Client: An exposed phenylalanine sits on a strand of my target, a peptidyl-tRNA hydrolase from Caudoviricetes. What does a nanobody need to bind around it?

Target sequence: MKFKIYYNKNLKMSEGKLAAQVAHISKEFGRMTESIPQEDMIIVLGLSATKFKEKVDELIYSDNLVWFQVDDGLTEVPEGTVTVCGFVEE

Starting nanobody: EVQLVESGGGLVQPGRSLTLSCAASGFGNSDSLLGWYRQAPGKQRELVAAILGWYELDADSVKGRFTISRDNAKNSIYLQMNSLRPEDTALYYCAASSYRTAFRYWGQGTQVTVSS

This is the structural model for those sequences.
């Protein structure tokens, strides 16, 4: 089982910002599945803006456990920007 | 707790426009996934449009005709439906996620009927 995280690489987030976004979504996903660890691996992949939109659309249509990180606008990106998304893949 | 109340449905002629409203409560900020679904008699419910932060999605079946928007001051979302067709006849539901997840909360629905 894998926890996959996609980010919009066209946002050009700094390494620190990206790391913080990944940490936030991983922490929240852990809280949502709080029993035992369900993933063997965490995978982080960058997508173009176009491919990222396609992935977000796919996840919005799904009934699976998905999470979206929406930025609060404090650094680097505008408030309300979807920066990363996460889901579990078998 | 999240509560969703739809309004604005009705009978309308083909080619005309209609605006649906959904009053949402229980949201701490505007980062929840919010959306509109519709269900025609004998059909499965389908996503029509969604909004997440500034991100907007509209279904292919309504692309270019329907626009989702929100007004954070009124804790409301809207569906602007233009160029309505008989095929758009359905019960329209407002939907919301509990956080930044899949949709978990549903309104009671408002009927839209497009007919001559």
């Amino acid at each position: 089982m894998k926890f996959k995280i996609y980010y919009n690489k066209n946002l050009k987030m700094s390494e620190g910002k990206l790391a913080a976004q990944v940490a936030h979504i991983s922490k929240e996903f852990g809280r949502m599945t709080e029993s035992i660890p369900q993933e063997d691996m965490i995978i982080v992949l960058g997508l173009s803006a176009t491919k990222f939109k396609e992935k977000v659309d796919e996840l919005i249509y799904s009934d699976n456990l998905v999470w979206f990180q929406v930025d609060d606008g404090l650094t680097e990106v505008p408030e309300g920007t979807v920066t990363v998304c996460g889901f579990v893949e078998e | 707790e999240v509560q969703l109340v739809e309004s604005g449905g009705g009978l309308v002629q083909p080619g005309r426009s209609l605006t649906l409203s959904c009053a949402a409560s229980g949201f701490g900020n505007s980062d929840s996934l919010l959306g509109w679904y519709r269900q025609a008699p004998g059909k499965q419910r389908e996503l029509v449009a969604a909004i997440l932060g500034w991100y907007e999605l509209d279904a292919d079946s309504v692309k270019g005709r329907f626009t989702i928007s929100r007004d954070n001051a009124k804790n409301s979302i809207y569906l602007q439906m233009n160029s309505l067709r008989p095929e758009d006849t359905a019960l329209y539901y407002c939907a919301a996620s509990s956080y930044r997840t899949a949709f978990r909360y549903w309104g009671q629905g408002t009927q839209v009927t497009v007919s001559s």

Consultant: Every structure and binding effect discussed here is a computed prediction, not a measurement. Numbering is sequential along each chain, with no antibody scheme. Your phenylalanine is Phe68, which the binder's Leu52, in CDR2, meets along with the target's Val70 and Val82. CDR2 also reaches the target's helix from Lys53 to Tyr61 and its loop at Gly80. Each round is compared with the working design, the best so far.

Client: Binder Gly53 grazes the target's Val70 and Gly80. Binder Tyr55 lies against target Lys53, Val56 and Ile60, hydrogen-bonding to Asp57 and the Lys53 backbone. Does G53A/Y55R improve complementarity at the interface?

Consultant: No, predicted binding worsens greatly, and no reliable pose emerges. Crowding at the glycine or burial of the new charge could be responsible.

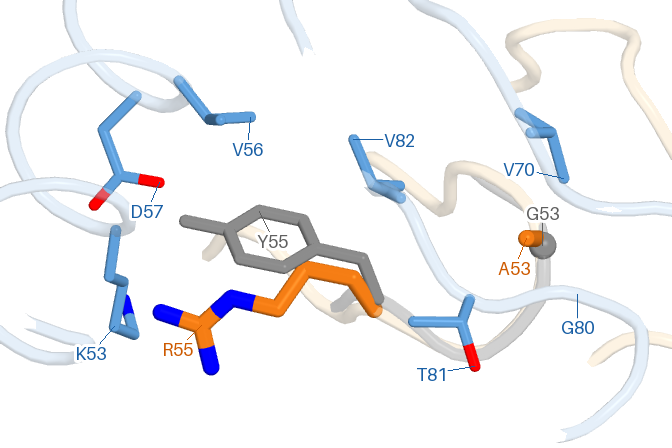
G53A/Y55R on the earlier pose, with old side chains gray, new ones orange and target residues, including Lys53, Asp57 and Val70, blue. The close-ups each come from a single predicted structure, whose polar contacts are dashed; a bond that most other predictions lack is treated as absent in the text.

Client: Binder Leu33 rests on target Ile60, while Tyr99 and Arg100 in CDR3 skim target Trp67 and Val66. Does L33V/Y99N/R100K confer improved recognition?

Consultant: No; predicted recognition is unaffected. Val33 meets target Phe68, Asn99 contacts target Trp67 and bonds to the Phe68 backbone, and Lys100 reaches target Glu28 and Met32. The added contacts bring no evident gain.

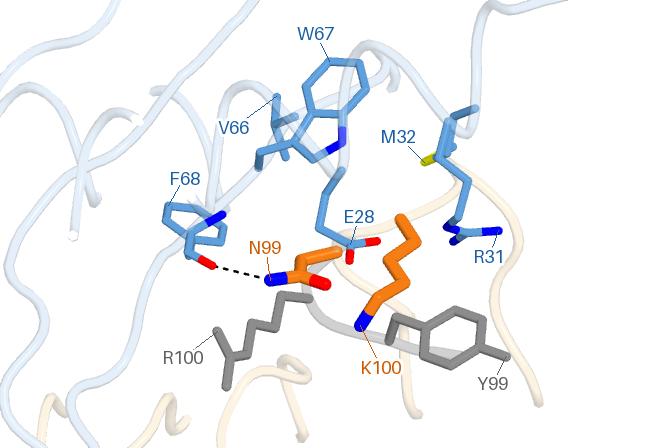
Y99N/R100K near target Glu28, Met32, Trp67 and Phe68.

Client: Binder Glu56 and Phe103 have no lasting contact with the target. What's the binding outcome of E56W/F103Y?

Consultant: No meaningful shift is predicted. Neither new side chain engages the target, which probably explains it.

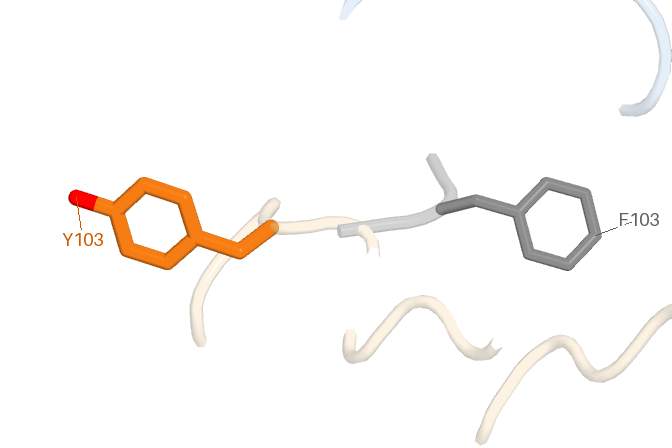
F103Y, with no target residue near enough to draw.

Client: Returning to binder Tyr99 and Arg100, at the edge of target Trp67 and Val66, does Y99Q/R100S improve complementarity?

Consultant: No, modelled binding is unchanged. Ser100 meets target Met32 and Trp67 and bonds to the Val66 backbone, while Gln99 makes only glancing contacts. Binder Tyr55 loses its bond to the target's backbone, perhaps offsetting any gain.

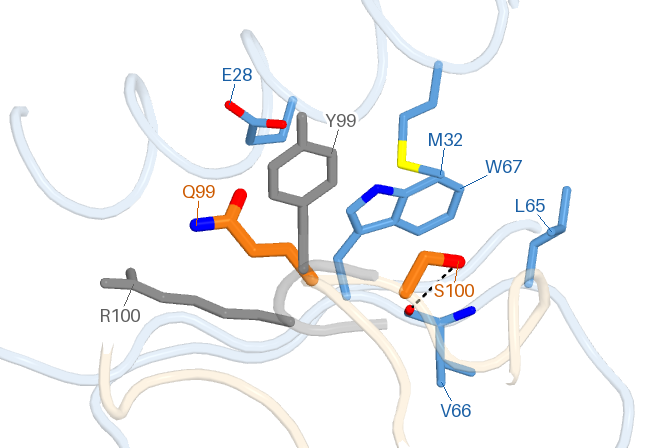
Y99Q/R100S beside target Met32, Val66 and Trp67.

Client: Binder Ala102 brushes target Ser62 and Asn64, with Leu33 still on target Ile60 and Arg100 near target Val66. Does L33V/R100L/A102V improve recognition?

Consultant: No, predicted recognition worsens sharply, leaving no dependable pose. L33V is tolerated in an earlier combination, so suspicion falls on the CDR3 replacements or on the three together.

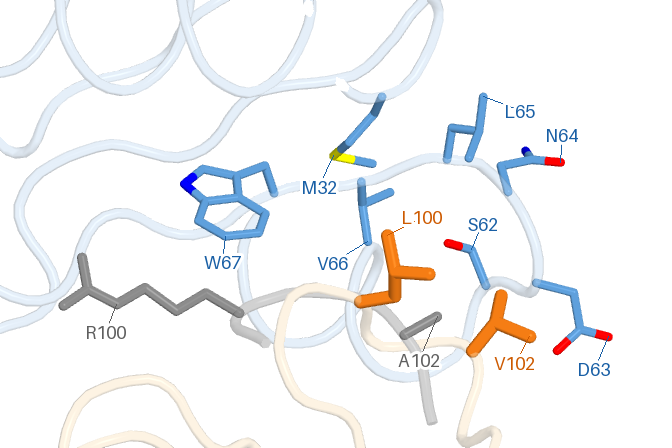
R100L/A102V on the earlier pose, near target Ser62, Asn64 and Val66.

Client: Binder Leu57 lies on target Asp57 and Tyr61. What comes of L57H/R100L, which also replaces the arginine near target Val66?

Consultant: No meaningful shift in computed binding. His57 hydrogen-bonds to both of the leucine's partners and Leu100 meets target Leu65 and Trp67, but binder Tyr55 again loses its backbone partner. With R100L tolerated here, A102V becomes the likelier culprit in the previous round.

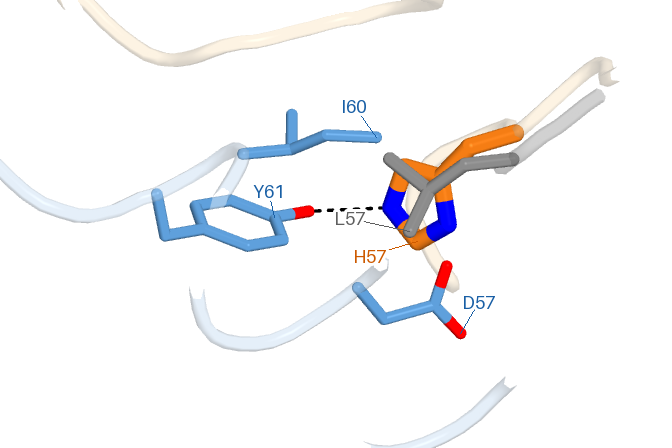
L57H against target Asp57, Ile60 and Tyr61.

Client: Binder Leu33 touches target Ile60, and binder Leu52 covers target Phe68, Val70 and Val82. Does L33I/L52M improve complementarity?

Consultant: No, predicted binding is far worse, with no settled pose. Both replacements remain hydrophobic, so shape probably matters at one or both positions.

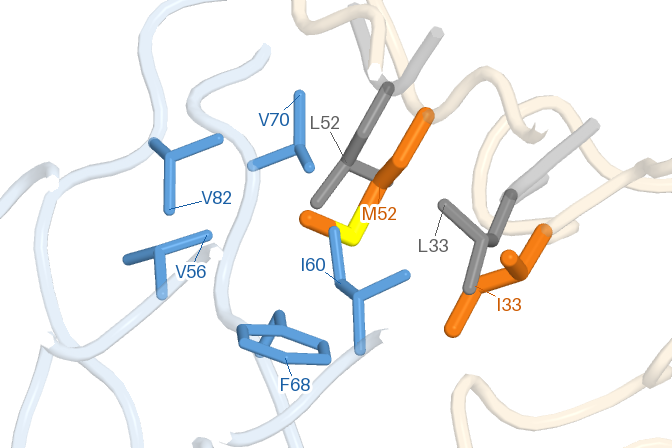
L33I/L52M among target Ile60, Phe68, Val70 and Val82.

Client: Does L33K/G53E improve recognition? It replaces the leucine on target Ile60 and the glycine beside target Val70 and Gly80.

Consultant: No, modelled recognition falls steeply, and the binder cannot be placed with confidence. Charges are costly to strip of water, and these largely nonpolar partners probably offer little in return.

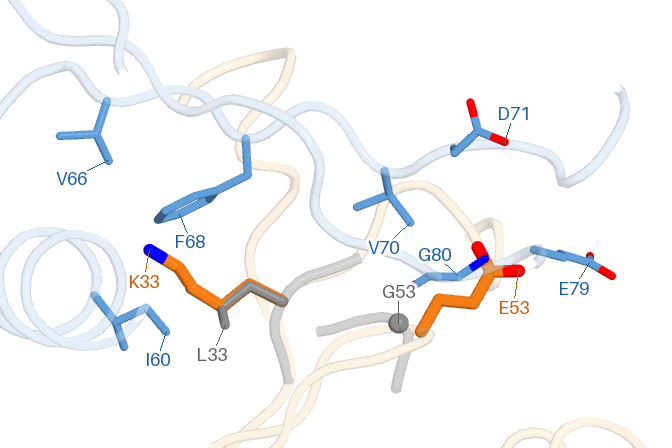
L33K/G53E on the earlier pose, near target Ile60, Val70 and Gly80.

Client: Binder Asp31 leans on target Val70, and Arg100 skims target Val66. What's the outcome of D31Y/R100F?

Consultant: No meaningful shift is expected. Tyr31 keeps that contact and hydrogen-bonds to target Glu79, while Phe100 meets target Met32 and Trp67. The contacts don't explain the lack of benefit.

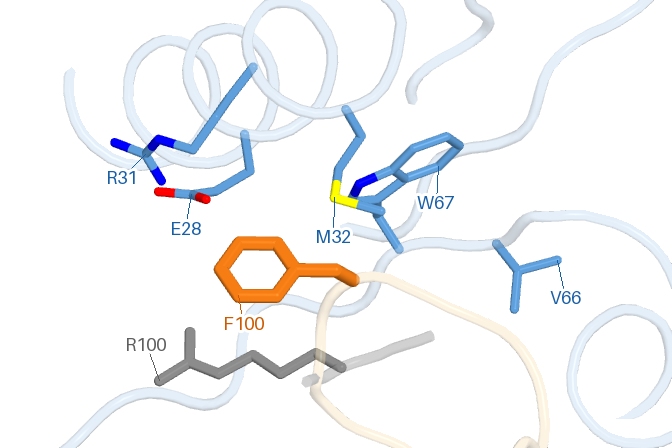
R100F near target Met32 and Trp67.

Client: Binder Tyr55 and Leu57 together cover the target helix from Lys53 to Tyr61. Does Y55R/L57R improve complementarity?

Consultant: No, predicted binding worsens greatly, with no trustworthy pose. Despite its acidic Asp57, this target helix seems to need nonpolar contact more than positive charge.

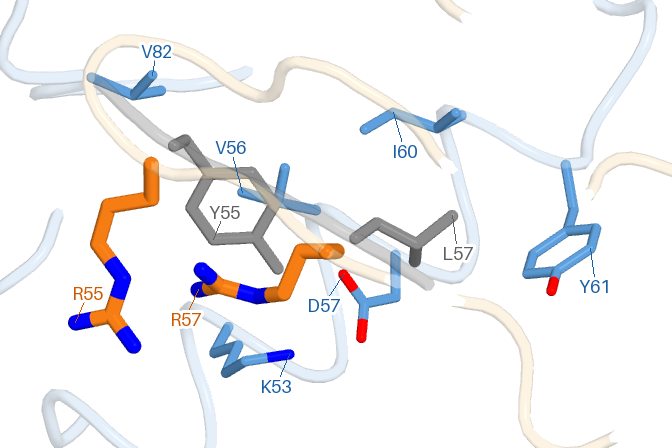
Y55R/L57R on the earlier pose, along target Lys53, Asp57 and Tyr61.

Client: Does L57K/R100G improve recognition, replacing the leucine on target Asp57 and Tyr61 and the arginine near target Val66?

Consultant: No, computed recognition worsens and the pose is uncertain. Lysine may cover the helix poorly, or glycine may loosen CDR3. The starting nanobody remains the working design.

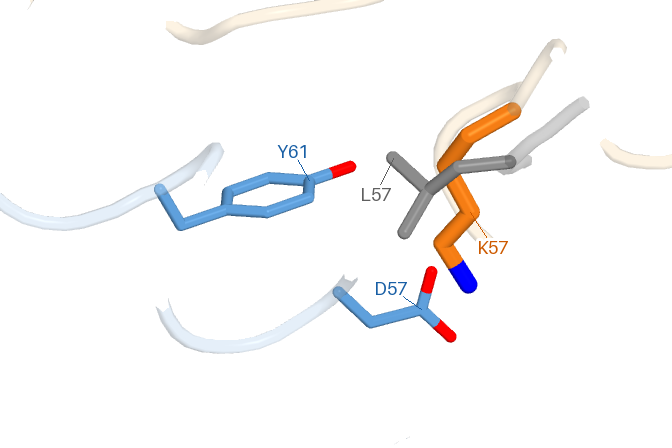
L57K beside target Asp57 and Tyr61.

Client: Binder Trp54 bonds to the target's Glu79 backbone and rests on its Gly80, sharing a backbone-to-backbone hydrogen bond. Binder Tyr99 grazes target Trp67. What's the outcome of W54L/Y99Q?

Consultant: A predicted improvement, and both replacements enter the working design. Leu54 keeps both Gly80 interactions but loses the Glu79 bond, and Gln99 has no steady partner. The large ring appears dispensable, though the contacts don't explain the gain.

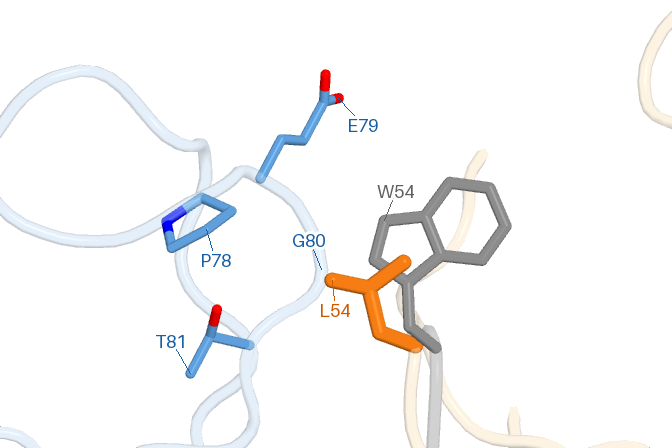
W54L at the target loop around Glu79 and Gly80.

Client: Now binder Glu56 brushes target Lys53, binder Ser97 has no steady partner, and binder Ala102 touches target Asp63. Does E56T/S97F/A102Q improve complementarity?

Consultant: Yes, predicted binding improves greatly, and all three are carried forward. Phe97 rests on target Val66. Gln102 lies against target Met32, Leu65 and Trp67 and hydrogen-bonds to the Val66 backbone, while Thr56 stays peripheral. CDR3 plausibly gains a second foothold on the strand, though no replacement is tested alone.

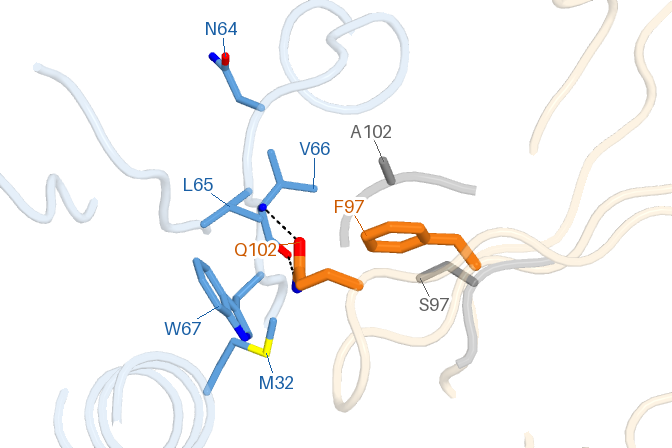
S97F/A102Q against target Met32, Leu65, Val66 and Trp67.

Client: Binder Gly53 still skims target Val70 and Gly80. Binder Tyr55 spans the helix and target Val82, and binder Leu57 covers target Asp57, Ile60 and Tyr61. Does G53E/Y55H/L57V improve recognition?

Consultant: No, modelled recognition worsens. Glu53 presses on the glycine's neighbours and Val57 keeps the leucine's partners. His55 still bonds to target Asp57 but loses Ile60 and Val82. Reduced nonpolar coverage or the new charge may be the cost.

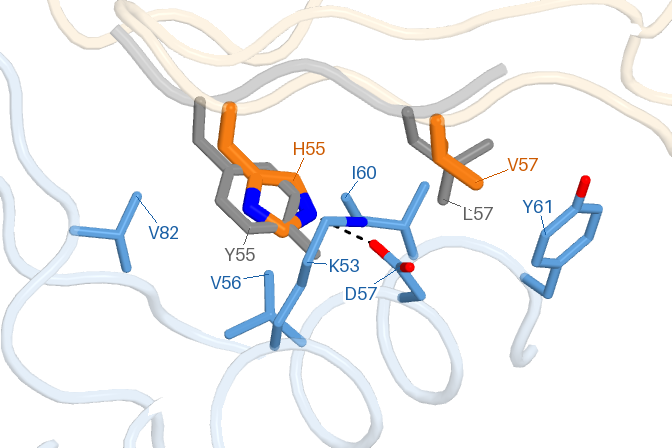
Y55H/L57V near target Val56, Asp57, Ile60 and Val82.

Client: Binder Asp31 touches target Val70, and Thr56 grazes target Lys53. What's the outcome of D31S/T56D?

Consultant: No meaningful shift is predicted. Both contacts persist, though binder Tyr55 loses its bond to the target's backbone. Asp56 seems too loosely engaged to profit from the lysine's charge.

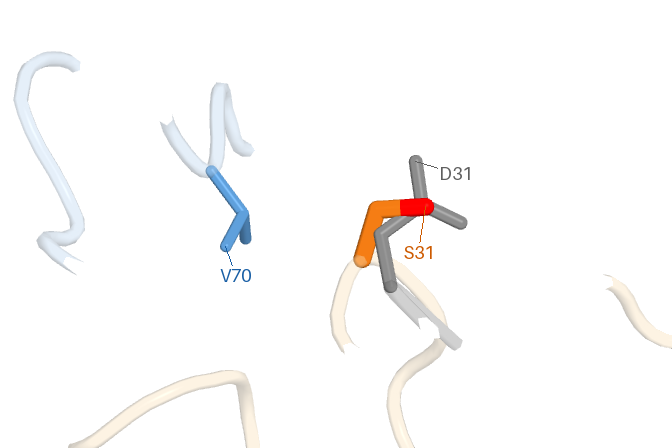
D31S beside target Val70.

Client: Binder Tyr55 hydrogen-bonds to target Lys53 and Asp57 and touches Val56, Ile60 and Val82, while binder Asp31 sits on target Val70. Does D31N/Y55M improve complementarity?

Consultant: Yes, computed binding improves, and both join the working design. Asn31 stays on Val70. Met55 settles among target Phe52, Lys53, Val56 and Val82, and the binder's Thr56 backbone bonds to that lysine. A flexible, nonpolar chain may fit well enough to outweigh tyrosine's lost bonds, although D31N could contribute.

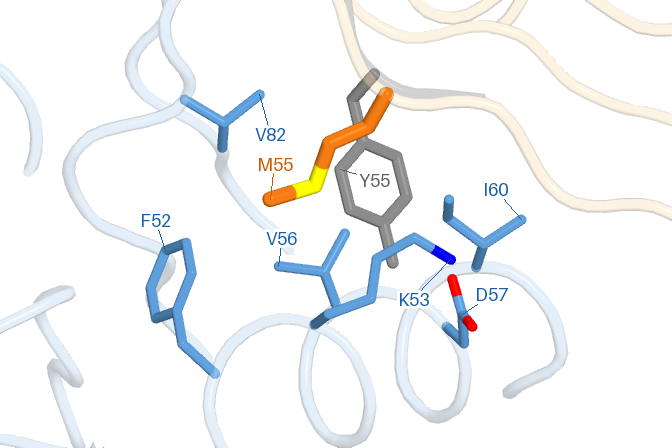
Y55M among target Phe52, Lys53, Val56 and Val82.

Client: Binder Leu54 holds target Gly80, binder Thr101 has no steady contact, and binder Gln102 engages target Met32 and Leu65 through Trp67. Does L54E/T101A/Q102K improve recognition?

Consultant: No, predicted recognition is far worse. Glu54 keeps the Gly80 interactions and Ala101 just reaches Met32, but Lys102 retains only Leu65. Losing glutamine's fit and hydrogen bond is a likely cause, though the added acid may also hurt.

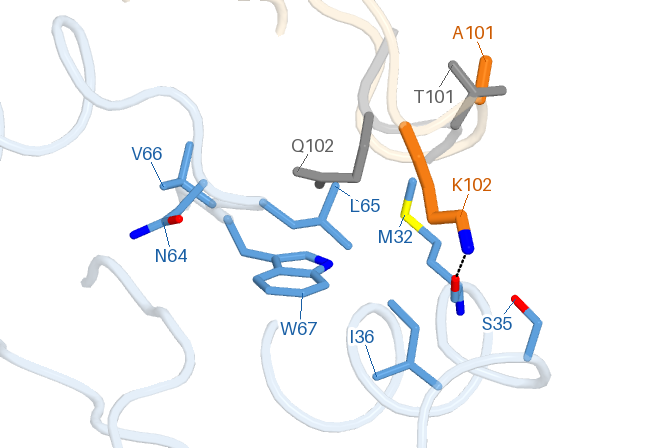
T101A/Q102K near target Met32, Leu65, Val66 and Trp67.

Client: Binder Gly53 lightly touches target Val70 and Gly80, as binder Ala59 does target Tyr61. What's the outcome of G53N/A59I?

Consultant: A large predicted reduction. Ile59 remains marginal, while Asn53 presses against Val70 and Gly80. Binder Leu54 loses its backbone bond to target Gly80, and Met55 loses target Phe52, suggesting that the added side chain displaces CDR2.

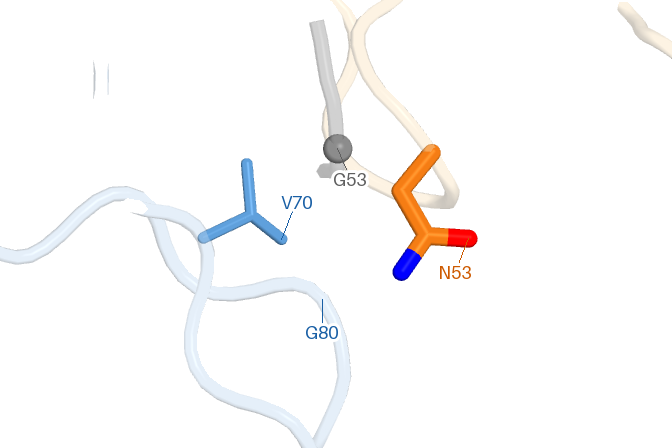
G53N beside target Val70 and Gly80.

Client: Binder Met55 contacts target Phe52, Lys53, Val56 and Val82, and binder Leu57 covers target Asp57, Ile60 and Tyr61. Does M55H/L57K improve complementarity?

Consultant: No, modelled binding worsens. His55 bonds to target Asp57 but gives up Phe52 and Val82. Lys57 loses target Ile60, and binder Thr56 loses its backbone bond. The polar gain apparently cannot repay these losses.

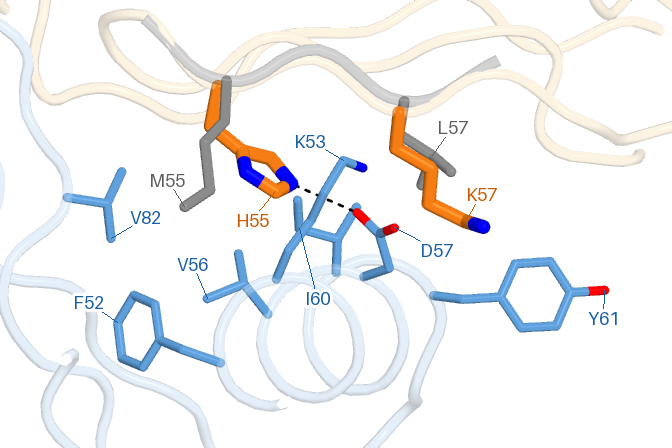
M55H/L57K near target Phe52, Asp57, Ile60 and Val82.

Client: Which design comes out best overall?

Consultant: The one carrying D31N/W54L/Y55M/E56T/S97F/Y99Q/A102Q. It is predicted to bind far better than the start, with a confidently modelled interface.

Final sequence: EVQLVESGGGLVQPGRSLTLSCAASGFGNSNSLLGWYRQAPGKQRELVAAILGLMTLDADSVKGRFTISRDNAKNSIYLQMNSLRPEDTALYYCAAFSQRTQFRYWGQGTQVTVSS

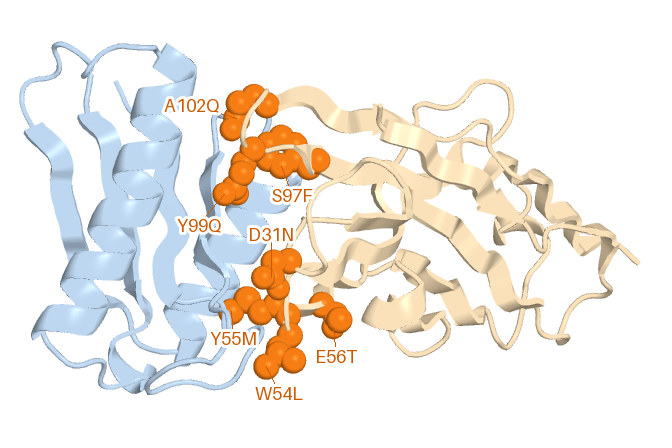
The final complex, with the target pale blue, the binder pale orange and side chains that differ from the start as orange spheres.

Client: So what does this target want from a binder?

Consultant: The predictions favor a nonpolar core with hydrogen bonds to the target's backbone on either side. In CDR2, that means Leu52 on the target's Phe68 patch, flexible Met55 reaching target Phe52 and Val82, and Leu54 pairing backbones with target Gly80. Binder Leu33, Leu47 and Leu57 cover target Ile60 and Tyr61. In CDR3, they favor aromatic Phe97 on target Val66, with neutral Gln99 and Gln102 bonding along that strand. Binder positions 31, 56 and 100 accept varied side chains.

They argue against a side chain at binder position 53, arginine or histidine at 55, positive charge at 57 or 102, and reshaping Leu33 and Leu52 together. Each warning is inferred from combined replacements, and extra contacts alone do not guarantee better predicted binding.